# Mutating a minibinder against a bacterial dCMP deaminase family protein

The target, a bacterial dCMP deaminase family protein: MLEKWDQRFFDLAAYIADWSKDPSTKVGSVVVDPKSKRIIATGFNGFPAGVEDRDDRLQDRAVKYEMVVHAEQNALVAAGPSAQGCTLYVTPLPPCARCAVIIIQAGIKRVVCPSPDRSREPWATQSRIAEEMFSEAGVQVDFTDAG

The starting design, a 66-residue minibinder: SREEVLEFLEEYNGISAAPLYKIYEEIAKEDDDEDFLEQLLNAKSDEDYRKILEALFEKLEKRRKR

The two are predicted to dock like this:
């Protein structure tokens, strides 16, 4: 069940997503200490710092896929050890399996994200794998559109 | 807040504080609301920080409803 604060931090993640230069999907993420409500870190998807945002790279899906850092990854790198025990918000996509492994290893205890598109690959497979790992690792997942 | 400002300055690589400041700055520009940014710079207590977050989220809520 989402609380008032969850919608607020989800709205912030959505605002941050618009800072992404990705031409197709802009993703934002926020890491929050649930006890203090302090914003620990933010992130949006993009090439690593110092890697040039050339249009030919951004328009080439194969290259972009290899170069892009996901919003969750950027937020967790920025949070460092302070991510332990925190809640991670991400929108408009739920974490893929590769982000899920990092989310778990960082010590995140709760993820708030939209429901995955279970009718389309690769999101169906990625979400199934991610959710399985979250369940086994004891990471709570709350979907923003579950109601 | 004196304590929050000192913590920010002492850490000064301030990754989490720098993104929040930038968010406030951009929203202040979009809404033409200079007082909004000053609230962050003048925060002295946990209560001040809570009020700042409330103000931020009120502005974000209005954007969501547009």
């Amino acid at each position: 069940m989402l609380e008032k604060w969850d919608q607020r931090f989800f709205d912030l993640a959505a605002y941050i997503a618009d800072w992404s230069k990705d031409p197709s999907t802009k993703v934002g993420s926020v890491v929050v200490d649930p006890k203090s409500k302090r914003i620990i870190a933010t992130g949006f998807n993009g090439f690593p710092a110092g890697v040039e945002d050339r249009d030919d790279r951004l328009q080439d899906r194969a290259v972009k896929y290899e170069m892009v850092v996901h919003a969750e990854q950027n937020a967790l790198v920025a949070a460092g050890p302070s991510a332990q025990g925190c809640t991670l918000y991400v929108t408009p996509l739920p974490p893929c399996a590769r982000c899920a492994v990092i989310i778990i290893q960082a010590g995140i205890k709760r993820v708030v994200c939209p429901s995955p598109d279970r009718s389309r690959e690769p999101w169906a497979t990625q979400s199934r794998i991610a959710e399985e790992m979250f369940s086994e690792a004891g990471v709570q997942v709350d979907f923003t559109d579950a109601g | 807040s004196r304590e929050e400002v000192l913590e920010f300055l002492e850490e000064y690589n301030g990754i989490s504080a720098a993104p929040l400041y930038k968010i406030y700055e951009e929203i202040a520009k979009e809404d033409d609301d200079e007082d909004f940014l000053e609230q962050l710079l003048n925060a002295k207590s946990d209560e001040d920080y809570r009020k700042i977050l409330e103000a931020l989220f009120e502005k974000l809520e209005k954007r969501r409803k547009r």

The site on the target combines a helical face (Trp5, Arg8, Phe9, Asp11, Leu12, Tyr15 and Trp19) with a loop from Lys35 to Ile39 and the strand that follows, through Thr42. The starting binder meets it mainly with two helices. Helix 2 lies against target Tyr15 and Trp19, while helix 4 runs from target Arg38, past Trp5 and Arg8, to Asp11 and Tyr15.

All structures and outcomes here are computed predictions, unconfirmed by experiment. Each trial mutates the running best, initially the starting design, and is compared with it. Mutations always refer to the binder.

Trial 1. Ile27Phe/Tyr49Trp/Arg63Leu sharply decreases predicted affinity. In the starting design, binder Ile27 (helix 2) and Arg63 (helix 4) both rest on target Tyr15, and binder Tyr49 (helix 4) lies against target Arg38. The variant cannot be placed reliably on the target. Larger rings may crowd these contacts, but no single mutation can be blamed.

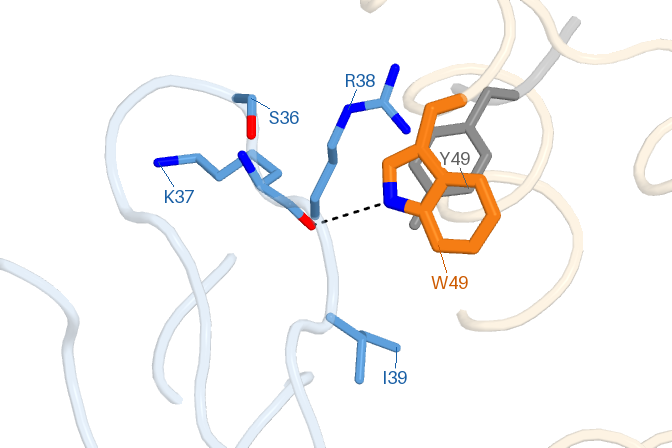
Tyr49Trp beside target Ser36 to Ile39, with the old side chain gray, the new one orange and target residues blue. Dashes in these pictures mark polar contacts in a single prediction; the text counts only contacts that most of the models share.

Trial 2. Glu54Ile is predicted to impair binding. Binder Glu54, on helix 4, forms a salt bridge with target Arg8, whereas isoleucine finds no lasting partner. The packing of binder Tyr49 against target Arg38 also disappears. A hydrocarbon side chain cannot balance arginine's positive charge, which probably contributes to the loss.

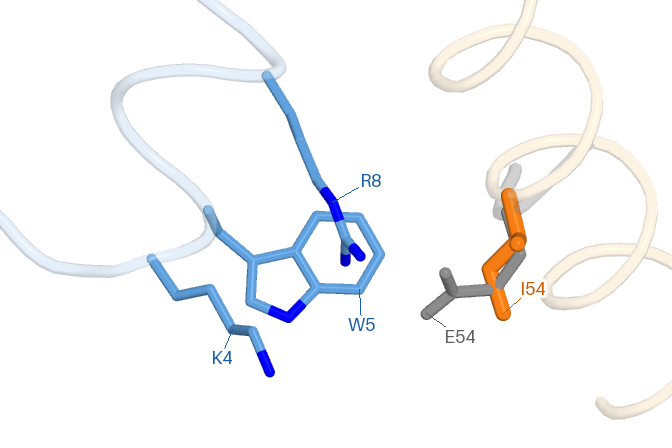
Glu54Ile with target Lys4, Trp5 and Arg8.

Trial 3. Glu61His/Arg63Lys is expected to give a weaker binder. Near the end of helix 4, binder Glu61 only grazes target Asp11, and binder Arg63 leans on target Tyr15. Lysine keeps the charge but lacks the flat guanidinium group that suits an aromatic ring. That may matter, although the variant's placement is uncertain and the histidine could also be responsible.

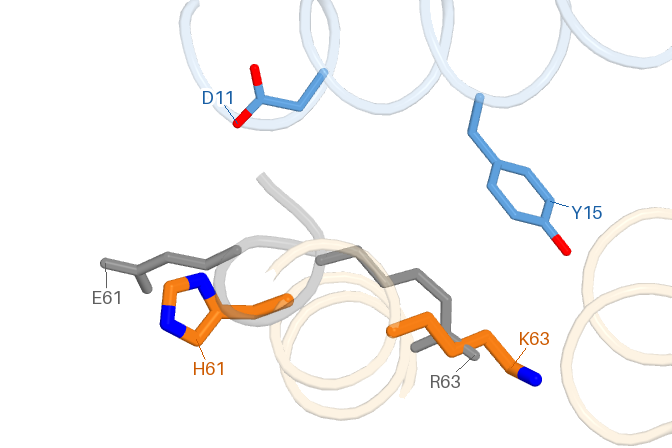
Glu61His/Arg63Lys with target Asp11 and Tyr15.

Trial 4. Ile27Arg is predicted to be strongly deleterious. A compact hydrophobic side chain against target Tyr15 gives way to a long, charged one, and no dependable bound structure emerges. Because this mutation comes alone, it shows that position 27 is sensitive, plausibly because it needs close nonpolar packing.

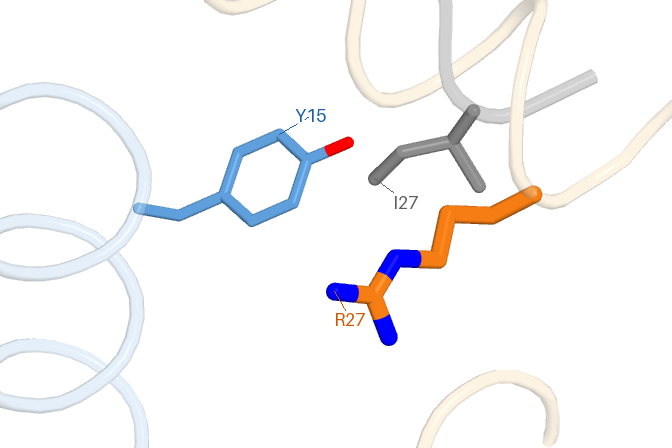
Ile27Arg with target Tyr15.

Trial 5. Glu30Phe/Phe57Leu is expected to hurt greatly. Binder Glu30, in a loop, touches and hydrogen-bonds to target Tyr15, while binder Phe57, on helix 4, sits among target Trp5, Arg8 and Phe9. Phenylalanine cannot supply that hydrogen bond, and leucine offers less surface to the aromatic cluster. Either could explain the result, but the new contacts cannot be modelled with confidence.

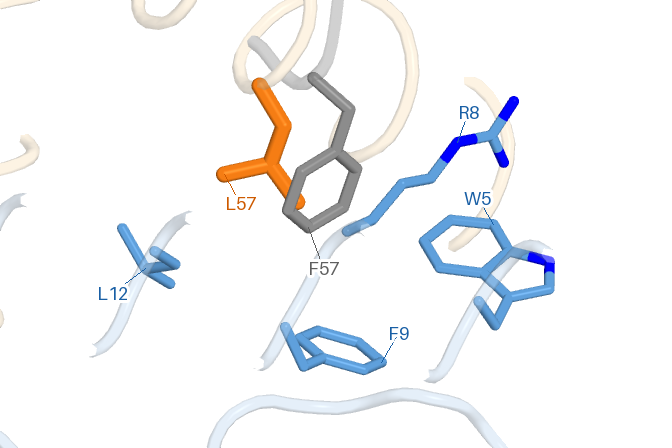
Phe57Leu with target Trp5, Arg8, Phe9 and Leu12.

Trial 6. With Ile23Leu, predicted affinity decreases. Binder Ile23, on helix 2, nestles against target Leu12, Tyr15, Ile16 and Trp19, whereas the leucine variant has no well-defined position on the target. The two side chains share size and hydrophobicity but branch at different carbons, so shape appears to matter here.

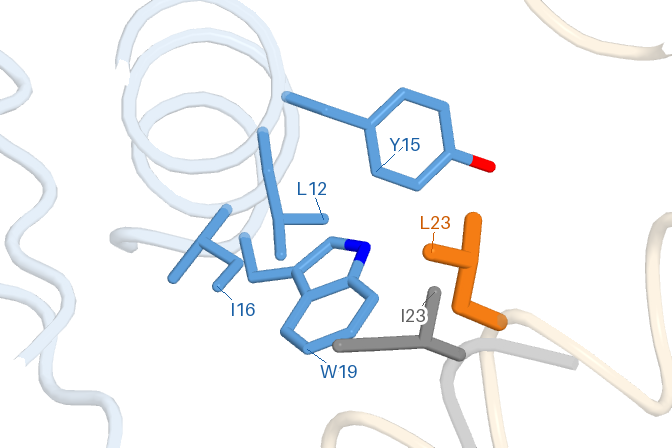
Ile23Leu with target Leu12, Tyr15, Ile16 and Trp19.

Trial 7. Phe57Tyr/Arg63Phe is predicted to impair binding severely. The first mutation adds a hydroxyl to the ring that meets target Trp5, Arg8 and Phe9, and the second removes a flexible, charged neighbor of target Tyr15. Burying a hydroxyl without a partner can be costly, but with two mutations and no trustworthy complex, that remains a guess.

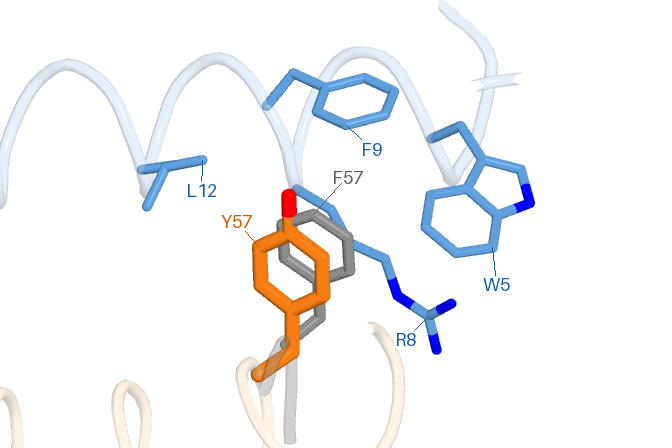
Phe57Tyr with target Trp5, Arg8, Phe9 and Leu12.

Trial 8. Pro19Ile/Glu26Ser/Glu54Asp increases predicted affinity, and all three mutations enter the running best. On helix 2, binder Pro19 only brushes target Thr42, whereas isoleucine packs against target Ile39. Binder Glu26 touches target Trp19; serine keeps that contact and adds target Tyr15, with side-chain and backbone hydrogen bonding. Binder Asp54 retains the salt bridge to target Arg8. Elsewhere, binder Ser16 gains a hydrogen bond to the backbone of target Ile39, and binder Asp46 and Arg50 reach target Ser36 and Lys37, respectively. In exchange, binder Ile23 leaves target Ile16 and Trp19, and binder Glu30 loses its hydrogen bond to target Tyr15. Closer engagement of the target loop may outweigh these losses, though the credit cannot be divided among the mutations.

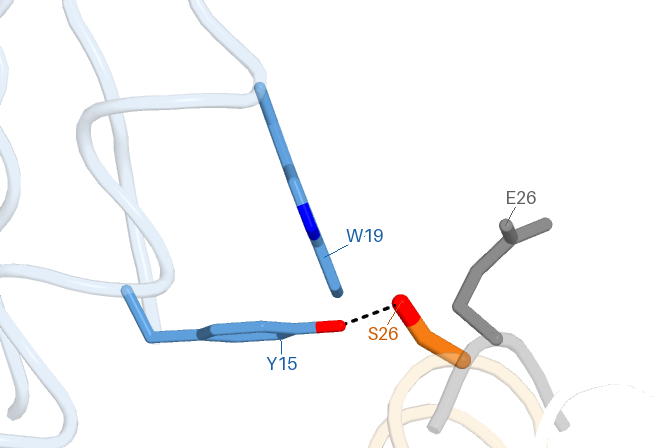
Glu26Ser with target Tyr15 and Trp19.

Trial 9. Leu20Ala is expected to help, and it is carried forward. Binder Leu20, on helix 2, makes only glancing contact with target Ile39, and alanine makes no consistent contact with the target. Meanwhile, binder Leu53 gains packing against target Phe9. The benefit may therefore be indirect, with the smaller side chain letting the helices settle more closely onto the site.

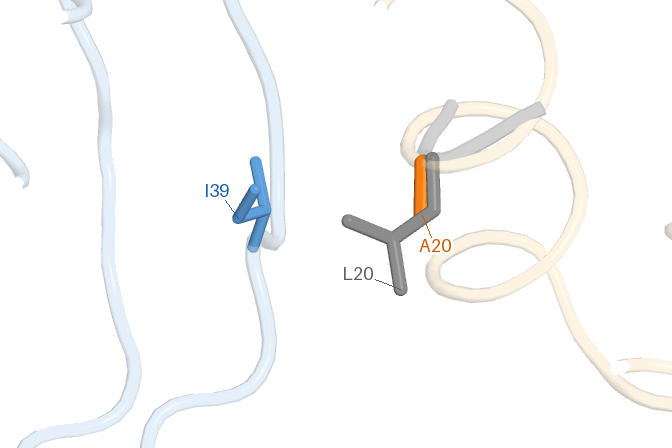
Leu20Ala with target Ile39.

Trial 10. Ser1Met/Ser16Asp/Asp54Glu is expected to make a much weaker binder. Binder Ser1 has no regular target partner, and glutamate at 54 already pairs with target Arg8 in the starting design. Suspicion thus falls on binder Ser16, on helix 2, which touches target Arg38 and hydrogen-bonds to the backbone of target Ile39. A carboxylate may fit poorly there, but the mutation is not isolated and the variant's binding mode is unresolved.

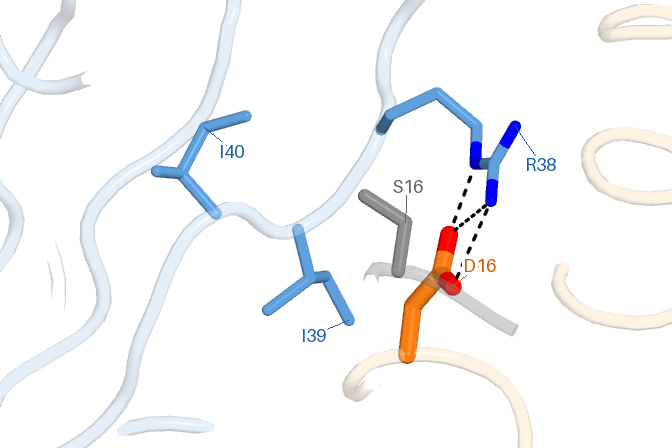
Ser16Asp with target Arg38, Ile39 and Ile40.

Trial 11. Asp54Asn causes a large decrease in predicted affinity. Asparagine still hydrogen-bonds to target Arg8 and touches target Trp5, but it cannot form the salt bridge. Binder Glu61 now pairs with that arginine, and binder Arg50 loses contact with the tryptophan. Since the side chain hardly changes size, the result suggests, as Glu54Ile does, that negative charge matters at this particular position.

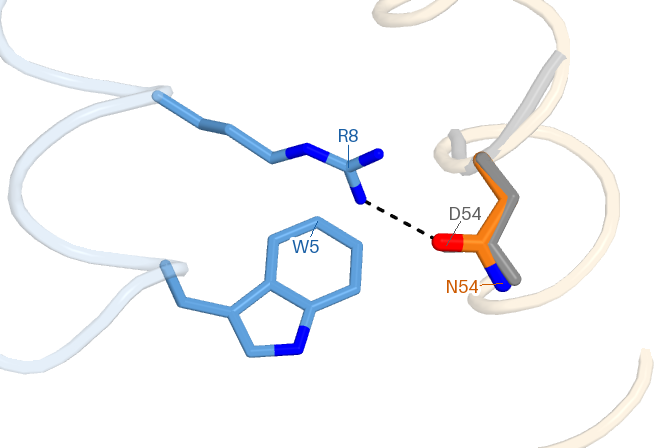
Asp54Asn with target Trp5 and Arg8.

Trial 12. Tyr49Trp/Phe57Ile is predicted to be highly deleterious. Where binder Tyr49 meets target Arg38, tryptophan spreads over target Lys37, Arg38 and Ile39 and hydrogen-bonds to the lysine's backbone. Helix 2 also gains contacts, although binder Arg50 leaves target Lys37. At position 57, phenylalanine covers target Trp5, Arg8, Phe9 and Leu12, but isoleucine reaches only Arg8. Losing that hydrophobic packing is a likely cause, though the tryptophan cannot be cleared. Added contacts do not guarantee a better design.

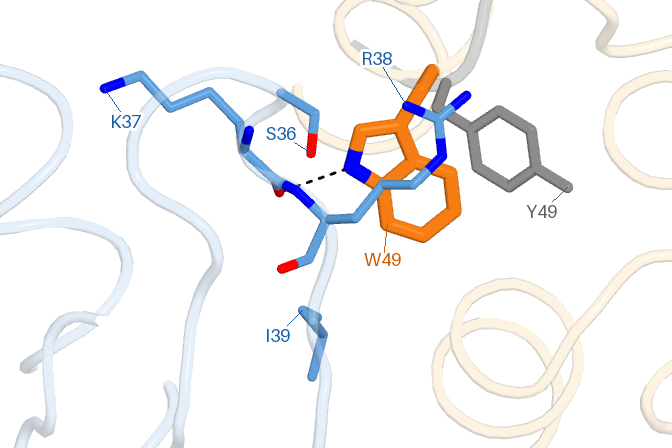
Tyr49Trp with target Ser36, Lys37, Arg38 and Ile39.

Trial 13. Asp32Pro/Ile52Leu is predicted to improve binding, and both mutations join the running best. Neither binder position, 32 in a loop or 52 on helix 4, holds a target contact before or after. Elsewhere, binder Arg50 gains a hydrogen bond to the backbone of target Ser36, and binder Leu60 packs against target Asp11. Proline may stiffen the loop, or leucine may adjust the helix packing, but the contacts do not reveal the cause.

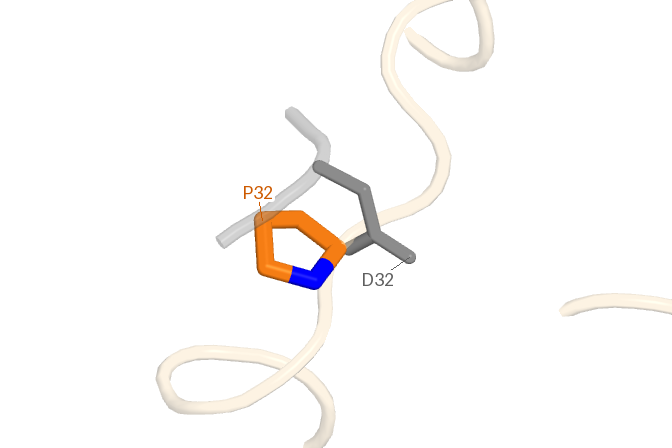
Asp32Pro, with no target residue near enough to draw.

Trial 14. Ile27Gln is expected to hurt substantially. Isoleucine lies against target Tyr15, whereas glutamine scarcely reaches it, and the binder shifts. Binder Ser16 and Ile19 lose their packing against target Arg38 and Ile39, and binder Ser26 loses its backbone hydrogen bond with target Tyr15. New salt bridges to target Lys4 and Arg8 do not compensate. Together with Ile27Arg, this suggests that nonpolar packing here keeps helix 2 in place.

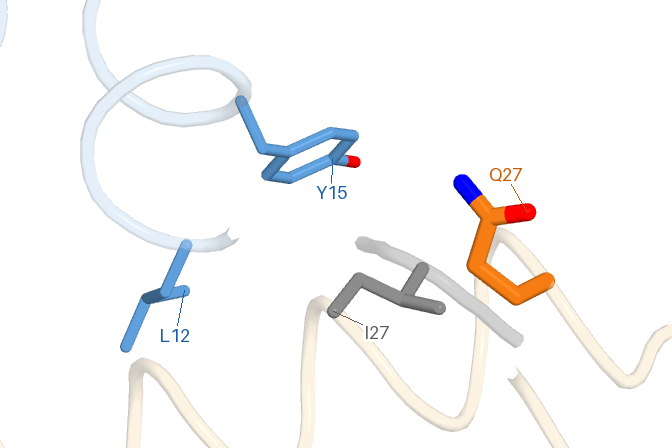
Ile27Gln with target Leu12 and Tyr15.

Trial 15. Asn13Gln/Arg50Gln is predicted to be roughly neutral and is not kept. Binder position 13, on helix 1, has no stable target contact in either form. On helix 4, binder Gln50 reproduces the arginine's packing against target Trp5 and Lys37 and its hydrogen bond to the backbone of target Ser36. Positive charge therefore seems dispensable at 50.

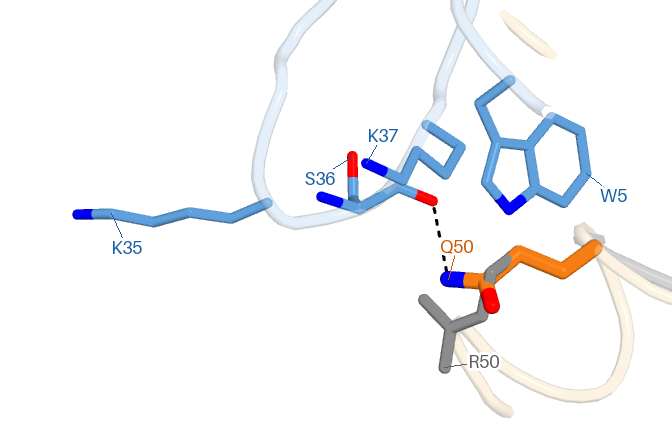
Arg50Gln with target Trp5, Lys35, Ser36 and Lys37.

Trial 16. With Ile19Trp/Ile27Tyr/Phe57Asp, predicted affinity decreases steeply. Bulky rings replace the binder isoleucines that meet target Ile39 and Tyr15, and a charge replaces the phenylalanine facing target Trp5, Arg8, Phe9 and Leu12. No convincing complex is obtained. Any of these mutations could disrupt hydrophobic packing, and their effects cannot be separated.

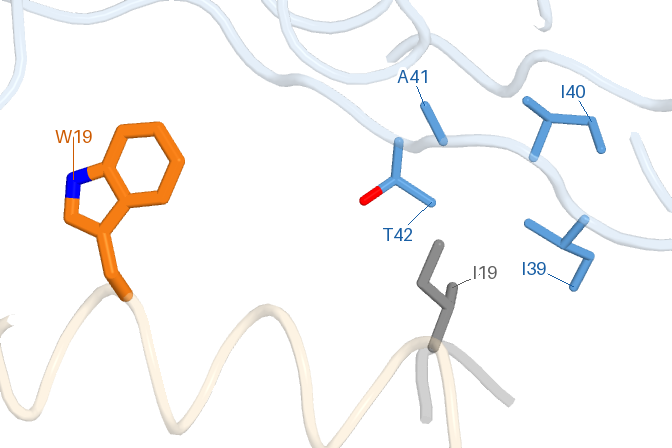
Ile19Trp, with the variant laid onto the earlier design's pose, beside target Ile39, Ile40, Ala41 and Thr42.

Trial 17. Arg66Gln leaves predicted affinity essentially unchanged, and the running best stands. The binder's last residue makes no persistent target contact as either arginine or glutamine, which is consistent with the lack of effect.

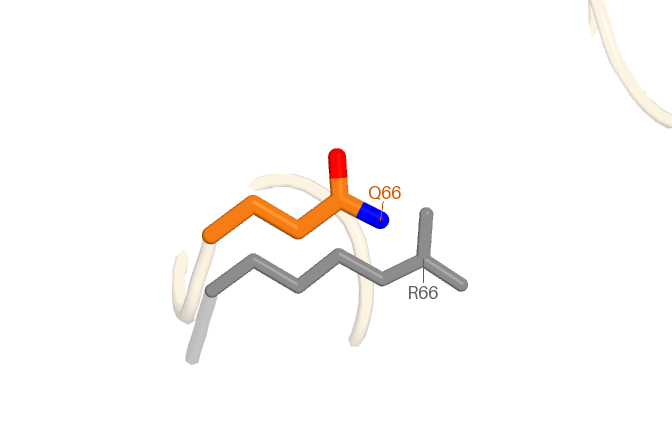
Arg66Gln, with no target residue near enough to draw.

The overall best design comes from trial 13 and carries Pro19Ile/Leu20Ala/Glu26Ser/Asp32Pro/Ile52Leu/Glu54Asp. It is expected to be a much stronger binder than the starting design, and its interface is predicted with confidence.

Its sequence: SREEVLEFLEEYNGISAAIAYKIYESIAKEDPDEDFLEQLLNAKSDEDYRKLLDALFEKLEKRRKR

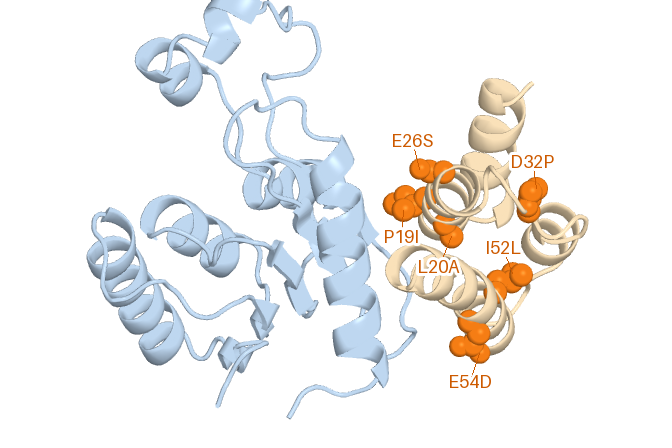
The final complex, with the target pale blue, the binder pale orange and the side chains that differ from the start as orange spheres.

On the target's helical face, the predictions favor hydrophobic packing bordered by salt bridges. Binder Leu53, Phe57 and Leu60 together cover target Trp5, Phe9, Leu12 and Tyr15. Phenylalanine is the best-supported choice at 57, although its replacements all come with other mutations. Binder position 54 calls for an acidic side chain opposite target Arg8, and binder Arg64 pairs with target Asp11. Around target Leu12 and Tyr15, the favored binder has isoleucines at 23 and 27, a small hydrogen-bonding serine at 26, and arginine at 63.

At the target loop, the predictions favor a mixed surface. Binder Ile19 meets target Ile39, binder Ser16, Asp46 and Tyr49 gather around target Arg38, and either arginine or glutamine at 50 can hydrogen-bond to the backbone of target Ser36. A small residue at binder position 20 and the Pro32 and Leu52 pair appear to help indirectly. The predictions argue against polar or charged residues at 27, leucine at 23 and loss of the negative charge at 54. With less certainty, they also disfavor aromatic rings at 27, aspartate at 16 and replacement of binder Phe57 or Arg63.